Q: The target is an HNH endonuclease: MELPVNYNDTPFSERRAVREEYARIQEGKCSHCGAQLDGAPTAEILSKRINTRLFPENFFKWPVHLHHDHDTGMTIGAVHSTCNAVLWQYHGE

The starting minibinder is: MSDLIRELYAEMEAQFPGVDSGDIADMMQEFMEEMRRRIRRRGSMSTEDIFRRFRRFLRRKMRAAS

Backbone model:
């Protein structure tokens, strides 16, 4: 599979495979914090406050998210759901 | 407490019943970024305008998914 892909040009049936391919390339590590995707983010990430009005429990239902550039639509990597919320809240990503 | 965002999330999940919850979350992030950019340009948005834009966003994503 060739990466990155344009998120908007990727059918839903393929998006899980894209997320899993990033996880494989990243050797099972979050592309944001570097900790294992099947485990918790780093203590630094966990110490950040998350606005639960913006990020309700539904946001965290699936623990790994597909991070992408919101201007181009191009995929960036697989990240923890917590890391994705931190990216959005603190960095506008 | 998070009634607006929770309602949008629930509606998105209902419109995409076979879609992985991780992909639902990614689409929700995309919508929120679009709204953040619009609020930055205009200063604010009404709840009514947010829902109108959300429905348009959902239709766009549904067409792309087909």
């Amino acid at each position: 599979m060739e990466l990155p892909v344009n998120y908007n040009d990727t059918p839903f049936s393929e998006r899980r495979a894209v997320r899993e391919e990033y996880a494989r390339i990243q050797e099972g590590k979050c592309s944001h914090c570097g900790a294992q995707l099947d485990g918790a983010p780093t203590a630094e990430i966990l110490s950040k406050r998350i606005n639960t009005r913006l990020f309700p429990e539904n946001f965290f239902k699936w623990p790994v998210h597909l991070h992408h550039d919101h201007d181009t639509g191009m995929t960036i990597g697989a990240v923890h759901s917590t890391c994705n919320a931190v990216l959005w809240q603190y960095h506008g990503e | 407490m998070s009634d607006l965002i929770r309602e949008l999330y629930a509606e998105m999940e209902a419109q995409f019943p076979g879609v992985d919850s991780g992909d639902i979350a990614d689409m929700m992030q995309e919508f929120m970024e679009e709204m953040r950019r619009r609020i930055r340009r205009r200063g604010s948005m009404s709840t009514e305008d947010i829902f109108r834009r959300f429905r348009r966003f959902l239709r766009r994503k549904m067409r792309a998914a087909s």

A: All structures and binding changes here are computed predictions, not laboratory measurements.

Q: The binder's Ser21, in helix 2, rests against target Lys61. Would you expect arginine in place of Ser21 to loosen the binder's hold?

A: Yes, the predicted hold loosens, and no reliable bound arrangement emerges. A long, positive side chain may be unwelcome beside that lysine.

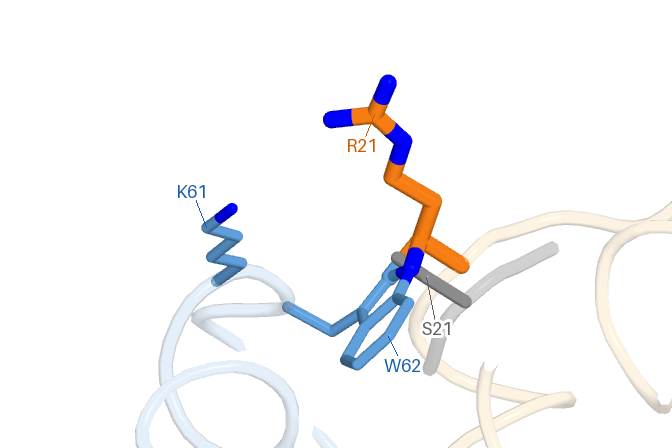
Arginine in place of Ser21, with the old side chain gray, the new one orange, and target Lys61 and Trp62 blue. Dashes in these pictures mark polar contacts in a single prediction; the text counts only contacts that most of the models share.

Q: Take glutamate in place of Asp20, serine in place of Ala25, alanine in place of Asp26 and arginine in place of the binder's Lys61. On the target, the old residues respectively salt-bridge Arg16 and Arg19, graze Phe59 and His65, touch Tyr7, and graze Asn8. How does this design stack up?

A: It falls behind the parent sequence in predicted binding. Its placement is uncertain, and no single substitution can be blamed.

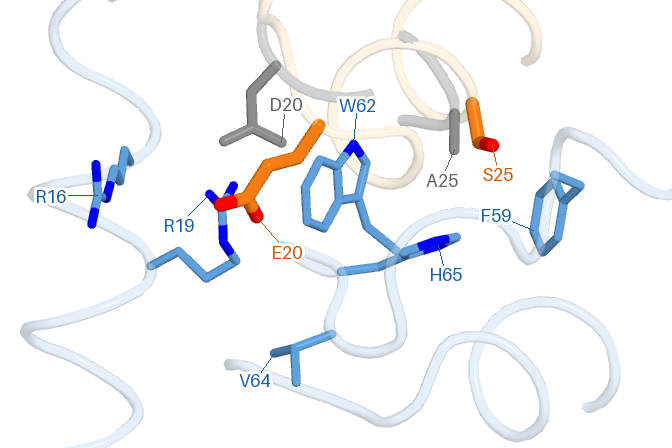
Glutamate in place of Asp20 and serine in place of Ala25, with target Arg16, Arg19, Phe59 and His65.

Q: Gln29, in helix 2, lies against target Trp88. Does leucine in place of Gln29 improve binding?

A: Yes, predicted binding improves, and this becomes the parent sequence. Leucine touches target Phe55, Phe59, His70 and Trp88, an aromatic pocket that probably prefers hydrocarbon to a polar amide. The binder's Met32 and Arg6 also gain contacts, though its Glu13 loses a salt bridge to target Lys61.

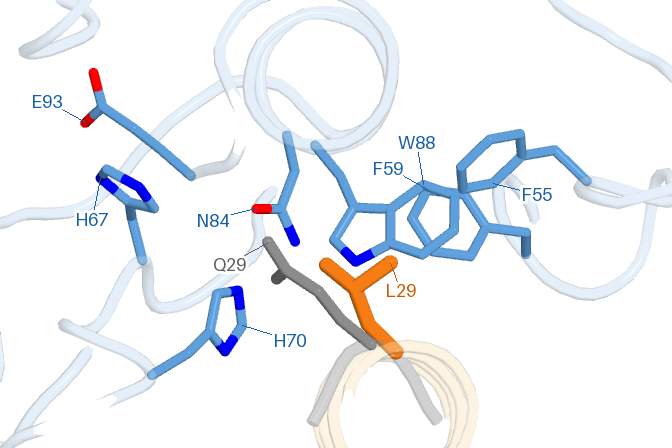
Leucine in place of Gln29, with target Phe55, Phe59, His70 and Trp88.

Q: One turn along, Glu33 touches target His70 and hydrogen-bonds to target Trp88. Would histidine in place of Glu33 loosen the hold?

A: No, the modelled hold is essentially unchanged, and glutamate stays. Histidine still meets His70 and bonds to target Asp71, while the binder's Leu29 backbone bonds to Trp88, plausibly an even trade.

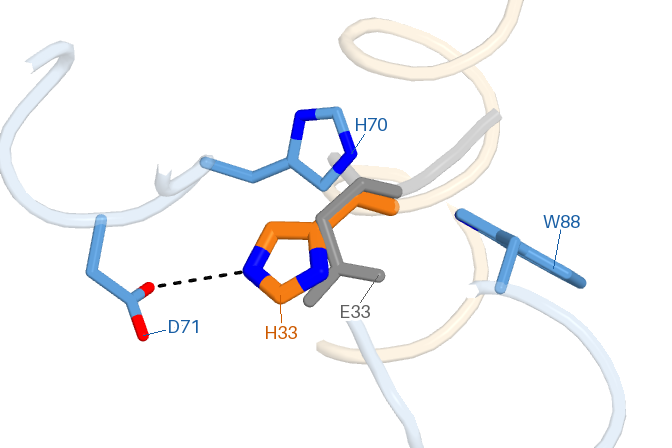
Histidine in place of Glu33, with target His70, Asp71 and Trp88.

Q: Phe16, in the binder's loop, leans on target Phe12. How does methionine in place of Phe16 compare?

A: Roughly level in the prediction, so it is not adopted. Methionine keeps the contact, suggesting that a flexible nonpolar chain can stand in for the ring.

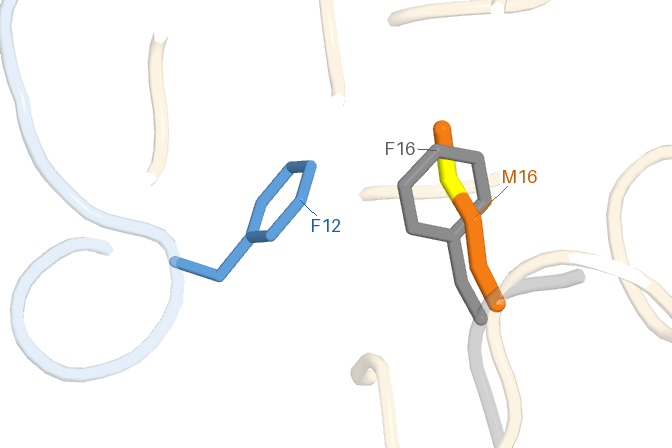
Methionine in place of Phe16, with target Phe12.

Q: Glu13, in helix 1, only brushes target Asn58. Is binding better with aspartate in place of Glu13?

A: No, predicted binding declines. The shorter acid finds no lasting partner, and the binder's Arg6, Met32 and Glu33 each lose a contact. Aspartate favors helices less than glutamate does, so the effect may be indirect.

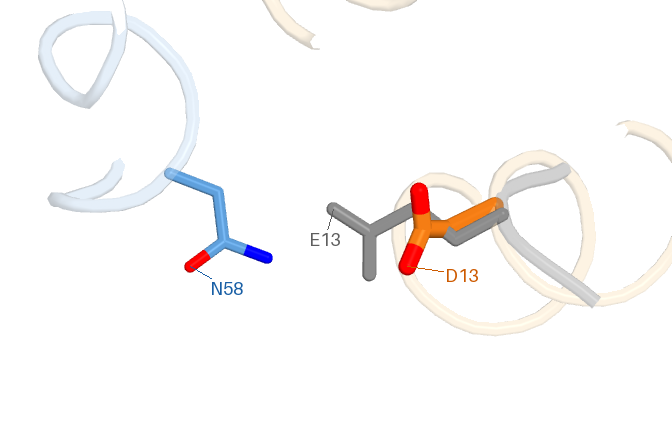
Aspartate in place of Glu13, with target Asn58.

Q: Tyr9, also in helix 1, sits against target Pro56, Asn58 and Phe59. Would you expect serine in place of Tyr9 to weaken the hold?

A: Yes, the computed hold weakens greatly, leaving no dependable picture of the complex. Serine is probably too small to cover the surface that the ring covers.

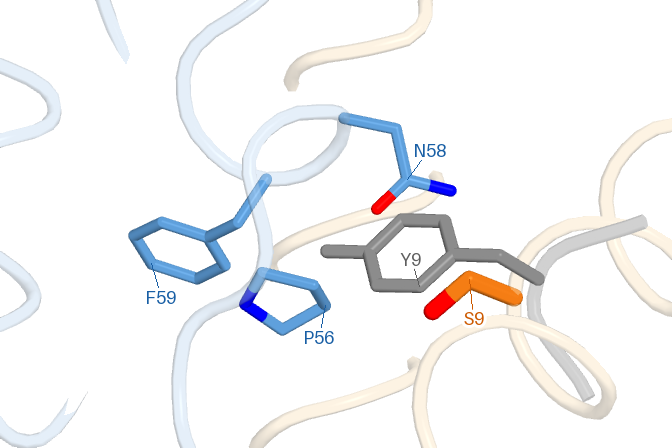
Serine in place of Tyr9, with target Pro56, Asn58 and Phe59.

Q: Consider glutamate in place of Ser2, valine in place of Phe16, tryptophan in place of Ala25 and isoleucine in place of Met27. Ser2 touches target Arg53, Ala25 meets target Phe59, and the other two contact target Phe12. Where does this design stand?

A: Far behind the parent sequence in predicted binding, with no trustworthy placement. Tryptophan may overcrowd alanine's small space, but its effect cannot be separated from the others.

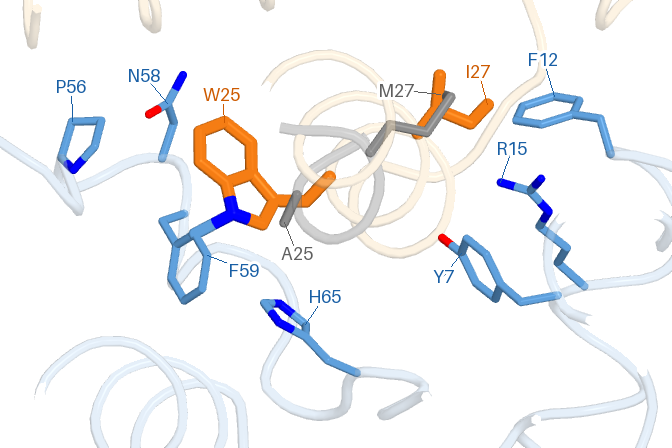
Tryptophan in place of Ala25 and isoleucine in place of Met27, with target Phe12, Phe59 and His65.

Q: Asp23, in helix 2, touches target Arg15 and salt-bridges target Arg19. Does glutamine in place of Asp23 improve binding?

A: Yes, predicted binding improves greatly, and glutamine is carried forward. It keeps Arg15 but gives up the salt bridge, while the binder's Ile5 gains contact with target Leu54, and its Asp20 with target Trp62. These contacts do not readily explain so large a gain.

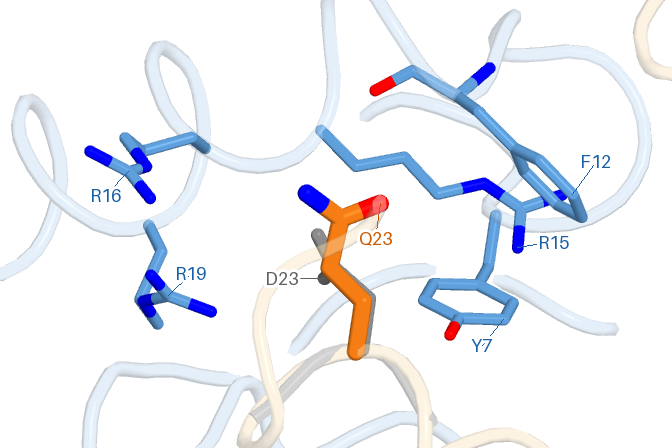
Glutamine in place of Asp23, with target Arg15 and Arg19.

Q: Would histidine in place of Tyr9, the ring against target Pro56, Asn58 and Phe59, loosen the hold?

A: No, the predicted hold is about the same, and tyrosine stays. Histidine reaches the same residues. Given the result with serine, a ring seems to matter more than tyrosine's hydroxyl.

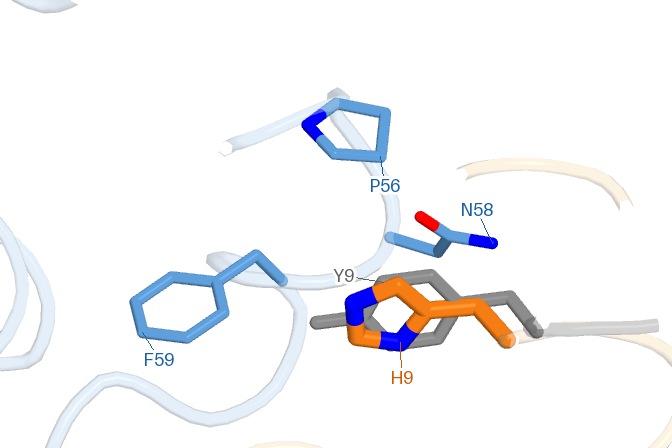
Histidine in place of Tyr9, with target Pro56, Asn58 and Phe59.

Q: Glu30, in helix 2, skims target Tyr7, Asn8 and His68. How does aspartate in place of Glu30 stack up?

A: It comes out ahead in modelled binding and joins the parent sequence. Aspartate nestles against His68 and hydrogen-bonds to both it and target His70. The shorter chain apparently sets the carboxylate at a better distance from these histidines.

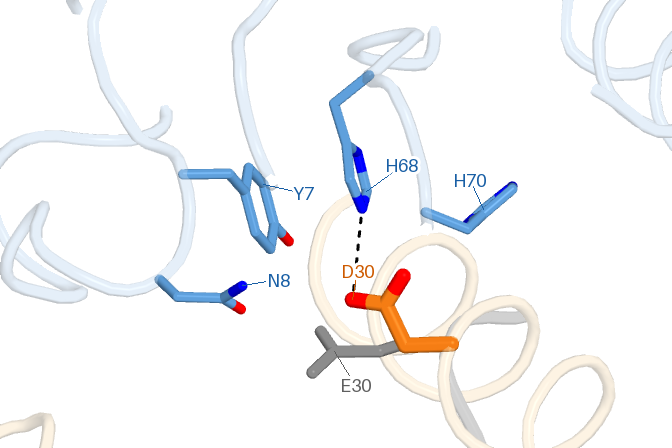
Aspartate in place of Glu30, with target His68 and His70.

Q: Along helix 2, take serine in place of Leu29, isoleucine in place of Met32, tyrosine in place of Glu33 and methionine in place of Arg36. All the old residues engage target Trp88, with Leu29 filling the aromatic pocket. Does binding improve?

A: No, predicted binding drops sharply. Ser29 makes only a backbone bond to Trp88, Ile32 lacks the contact with target Phe55, and Met36 lacks arginine's bond to the Trp88 backbone. Tyr33 bonds to target Asp71 instead of Trp88. Emptying the pocket is a plausible cause, though it is not isolated here.

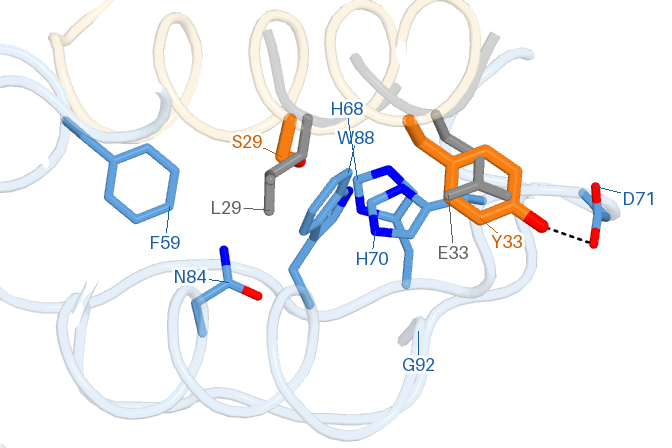
Serine in place of Leu29 and tyrosine in place of Glu33, with target Phe59, His70, Asp71 and Trp88.

Q: Now take leucine in place of Tyr9, glutamate in place of Val19, serine in place of Gly22 and threonine in place of Asp30. On the target, the old residues respectively cover the Pro56 patch, touch Phe12, graze Arg19, Trp62 and His65, and bond to His68 and His70. Would the hold loosen?

A: Yes, the predicted hold is far weaker, and the binder's position is unclear. Losing a ring, putting charge beside Phe12 or disturbing the histidine bonds could each contribute.

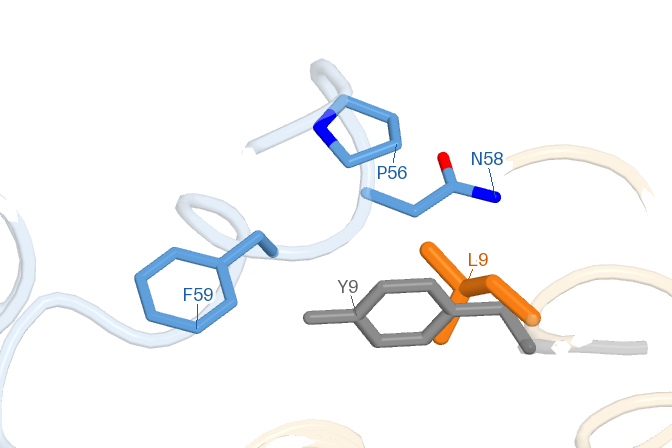
Leucine in place of Tyr9, with target Pro56, Asn58 and Phe59.

Q: Ile5, in helix 1, contacts target Leu54 and Pro56. How does leucine in place of Ile5 compare?

A: Roughly level in computed binding, so isoleucine remains. Leucine has the same partners, suggesting that this nonpolar patch accepts either shape.

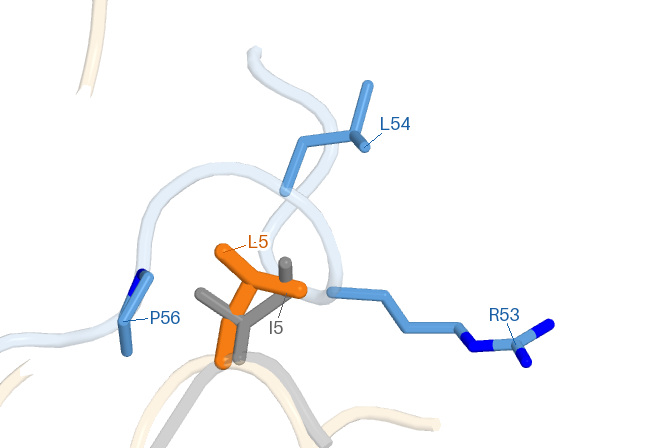
Leucine in place of Ile5, with target Leu54 and Pro56.

Q: The binder's loop residue Asp20 salt-bridges target Arg16 and Arg19 and touches target Trp62. Does tyrosine in place of Asp20 improve binding?

A: No, predicted binding declines steeply. Tyrosine hydrogen-bonds to Arg19 and still touches Trp62, but the salt bridges are gone. A neutral ring is probably a poor replacement for negative charge beside these arginines.

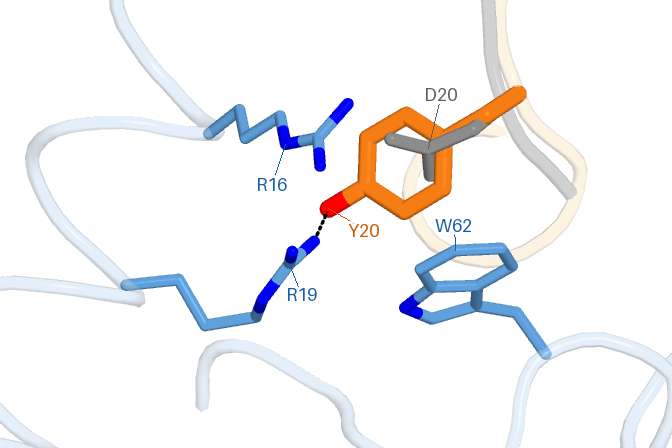
Tyrosine in place of Asp20, with target Arg16, Arg19 and Trp62.

Q: In the current parent sequence, Glu33 still meets target His70 and Trp88. Would histidine in place of Glu33 loosen the hold here?

A: No, the predicted hold is again about equal, and glutamate stays. Histidine bonds to target Asp71 and the binder's Leu29 backbone to Trp88, apparently the same trade as before.

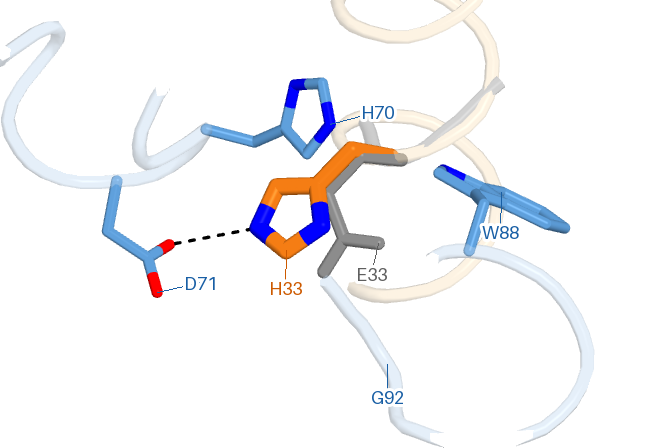
Histidine in place of Glu33, with target His70, Asp71, Trp88 and Gly92.

Q: The binder's Ser21 touches target Lys61 and bonds to the backbone of target Trp62. How does proline in place of Ser21 fare?

A: About level in modelled binding, so the parent sequence stands. Proline loses the hydrogen bond but rests against both residues. It is probably tolerated because it sits at the start of helix 2, where proline often fits.

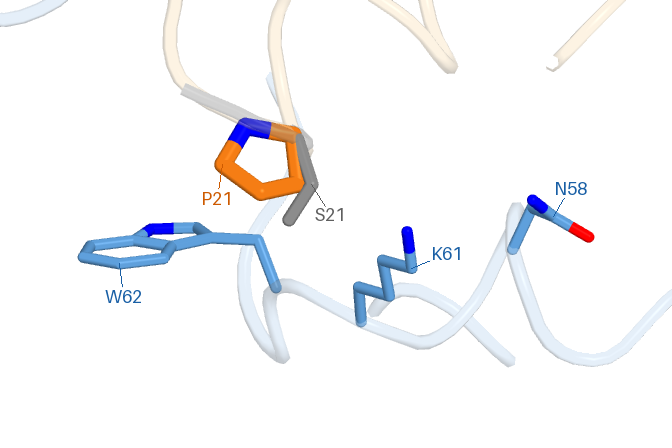
Proline in place of Ser21, with target Lys61 and Trp62.

Q: The binder's Gln23 lies against target Arg15. Does aspartate in place of Gln23, restoring the starting residue, improve binding?

A: No, predicted binding is on a par, and glutamine is kept. Aspartate regains the salt bridge to target Arg19 and bonds to target Tyr7. Glutamine's earlier advantage seems to depend on context, since the binder now carries Asp30.

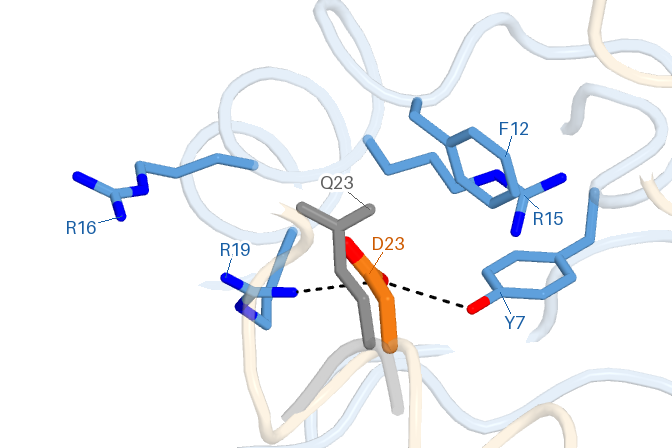
Aspartate in place of Gln23, with target Tyr7, Arg15 and Arg19.

Q: Combine proline in place of Ser21 and aspartate in place of Gln23, beside target Lys61 and Arg15, with leucine in place of Ala64 and phenylalanine in place of Ala65. In helix 3, Ala64 scarcely reaches target Asn8, and Ala65 touches target Phe12. Would you expect a looser hold?

A: No, the predicted hold tightens, and all four are kept. Leu64 contacts target Asp9, Pro11 and Phe12 and forms a backbone-to-backbone hydrogen bond with Phe12, which Phe65 also touches. Pro21 and Asp23 still meet Lys61 and Arg15, and the Asp23 backbone bonds to target Tyr7. Those two substitutions are each neutral alone, which points toward the added nonpolar bulk on helix 3, though a joint effect is possible.

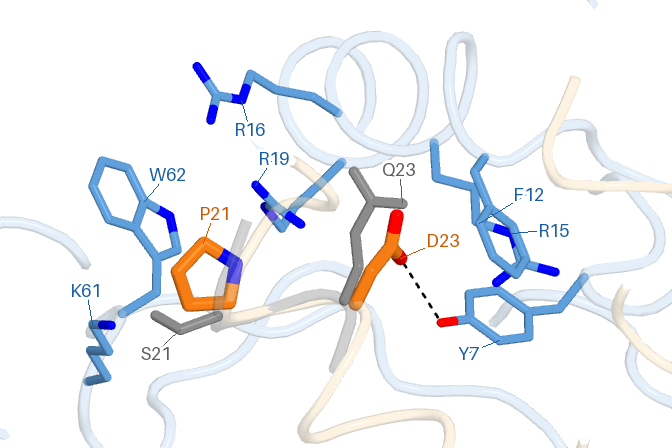
Aspartate in place of Gln23 and proline in place of Ser21, with target Tyr7, Arg15, Lys61 and Trp62.

Q: Which design is best overall?

A: That one, with a confidently modelled interface and far better predicted binding than the start. Its net changes are Pro21, Leu29, Asp30, Leu64 and Phe65: MSDLIRELYAEMEAQFPGVDPGDIADMMLDFMEEMRRRIRRRGSMSTEDIFRRFRRFLRRKMRLFS

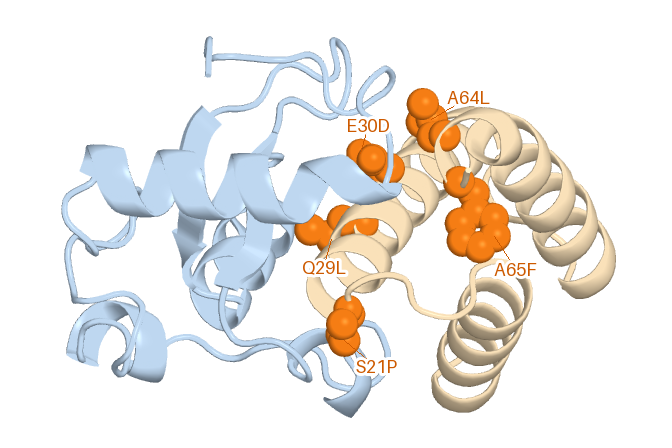
The whole final complex, with the target pale blue, the binder pale orange and side chains that differ from the start as orange spheres.

Q: What does this target want from a binder?

A: The predictions favor leucine at binder position 29 for the aromatic pocket, a ring at 9 against target Pro56 and Phe59, and nonpolar side chains at 16, 19, 27, 64 and 65 around target Phe12. They favor aspartate at 20 for target Arg16 and Arg19, and at 30 for target His68 and His70. Binder positions 5, 16 and 33 tolerate some change, while the preference at 23 depends on context.

They disfavor serine at 9, aspartate at 13, tyrosine at 20 and arginine at 21. Bulk at 25 and a small polar residue at 29 also look risky, though that evidence comes only from combined substitutions.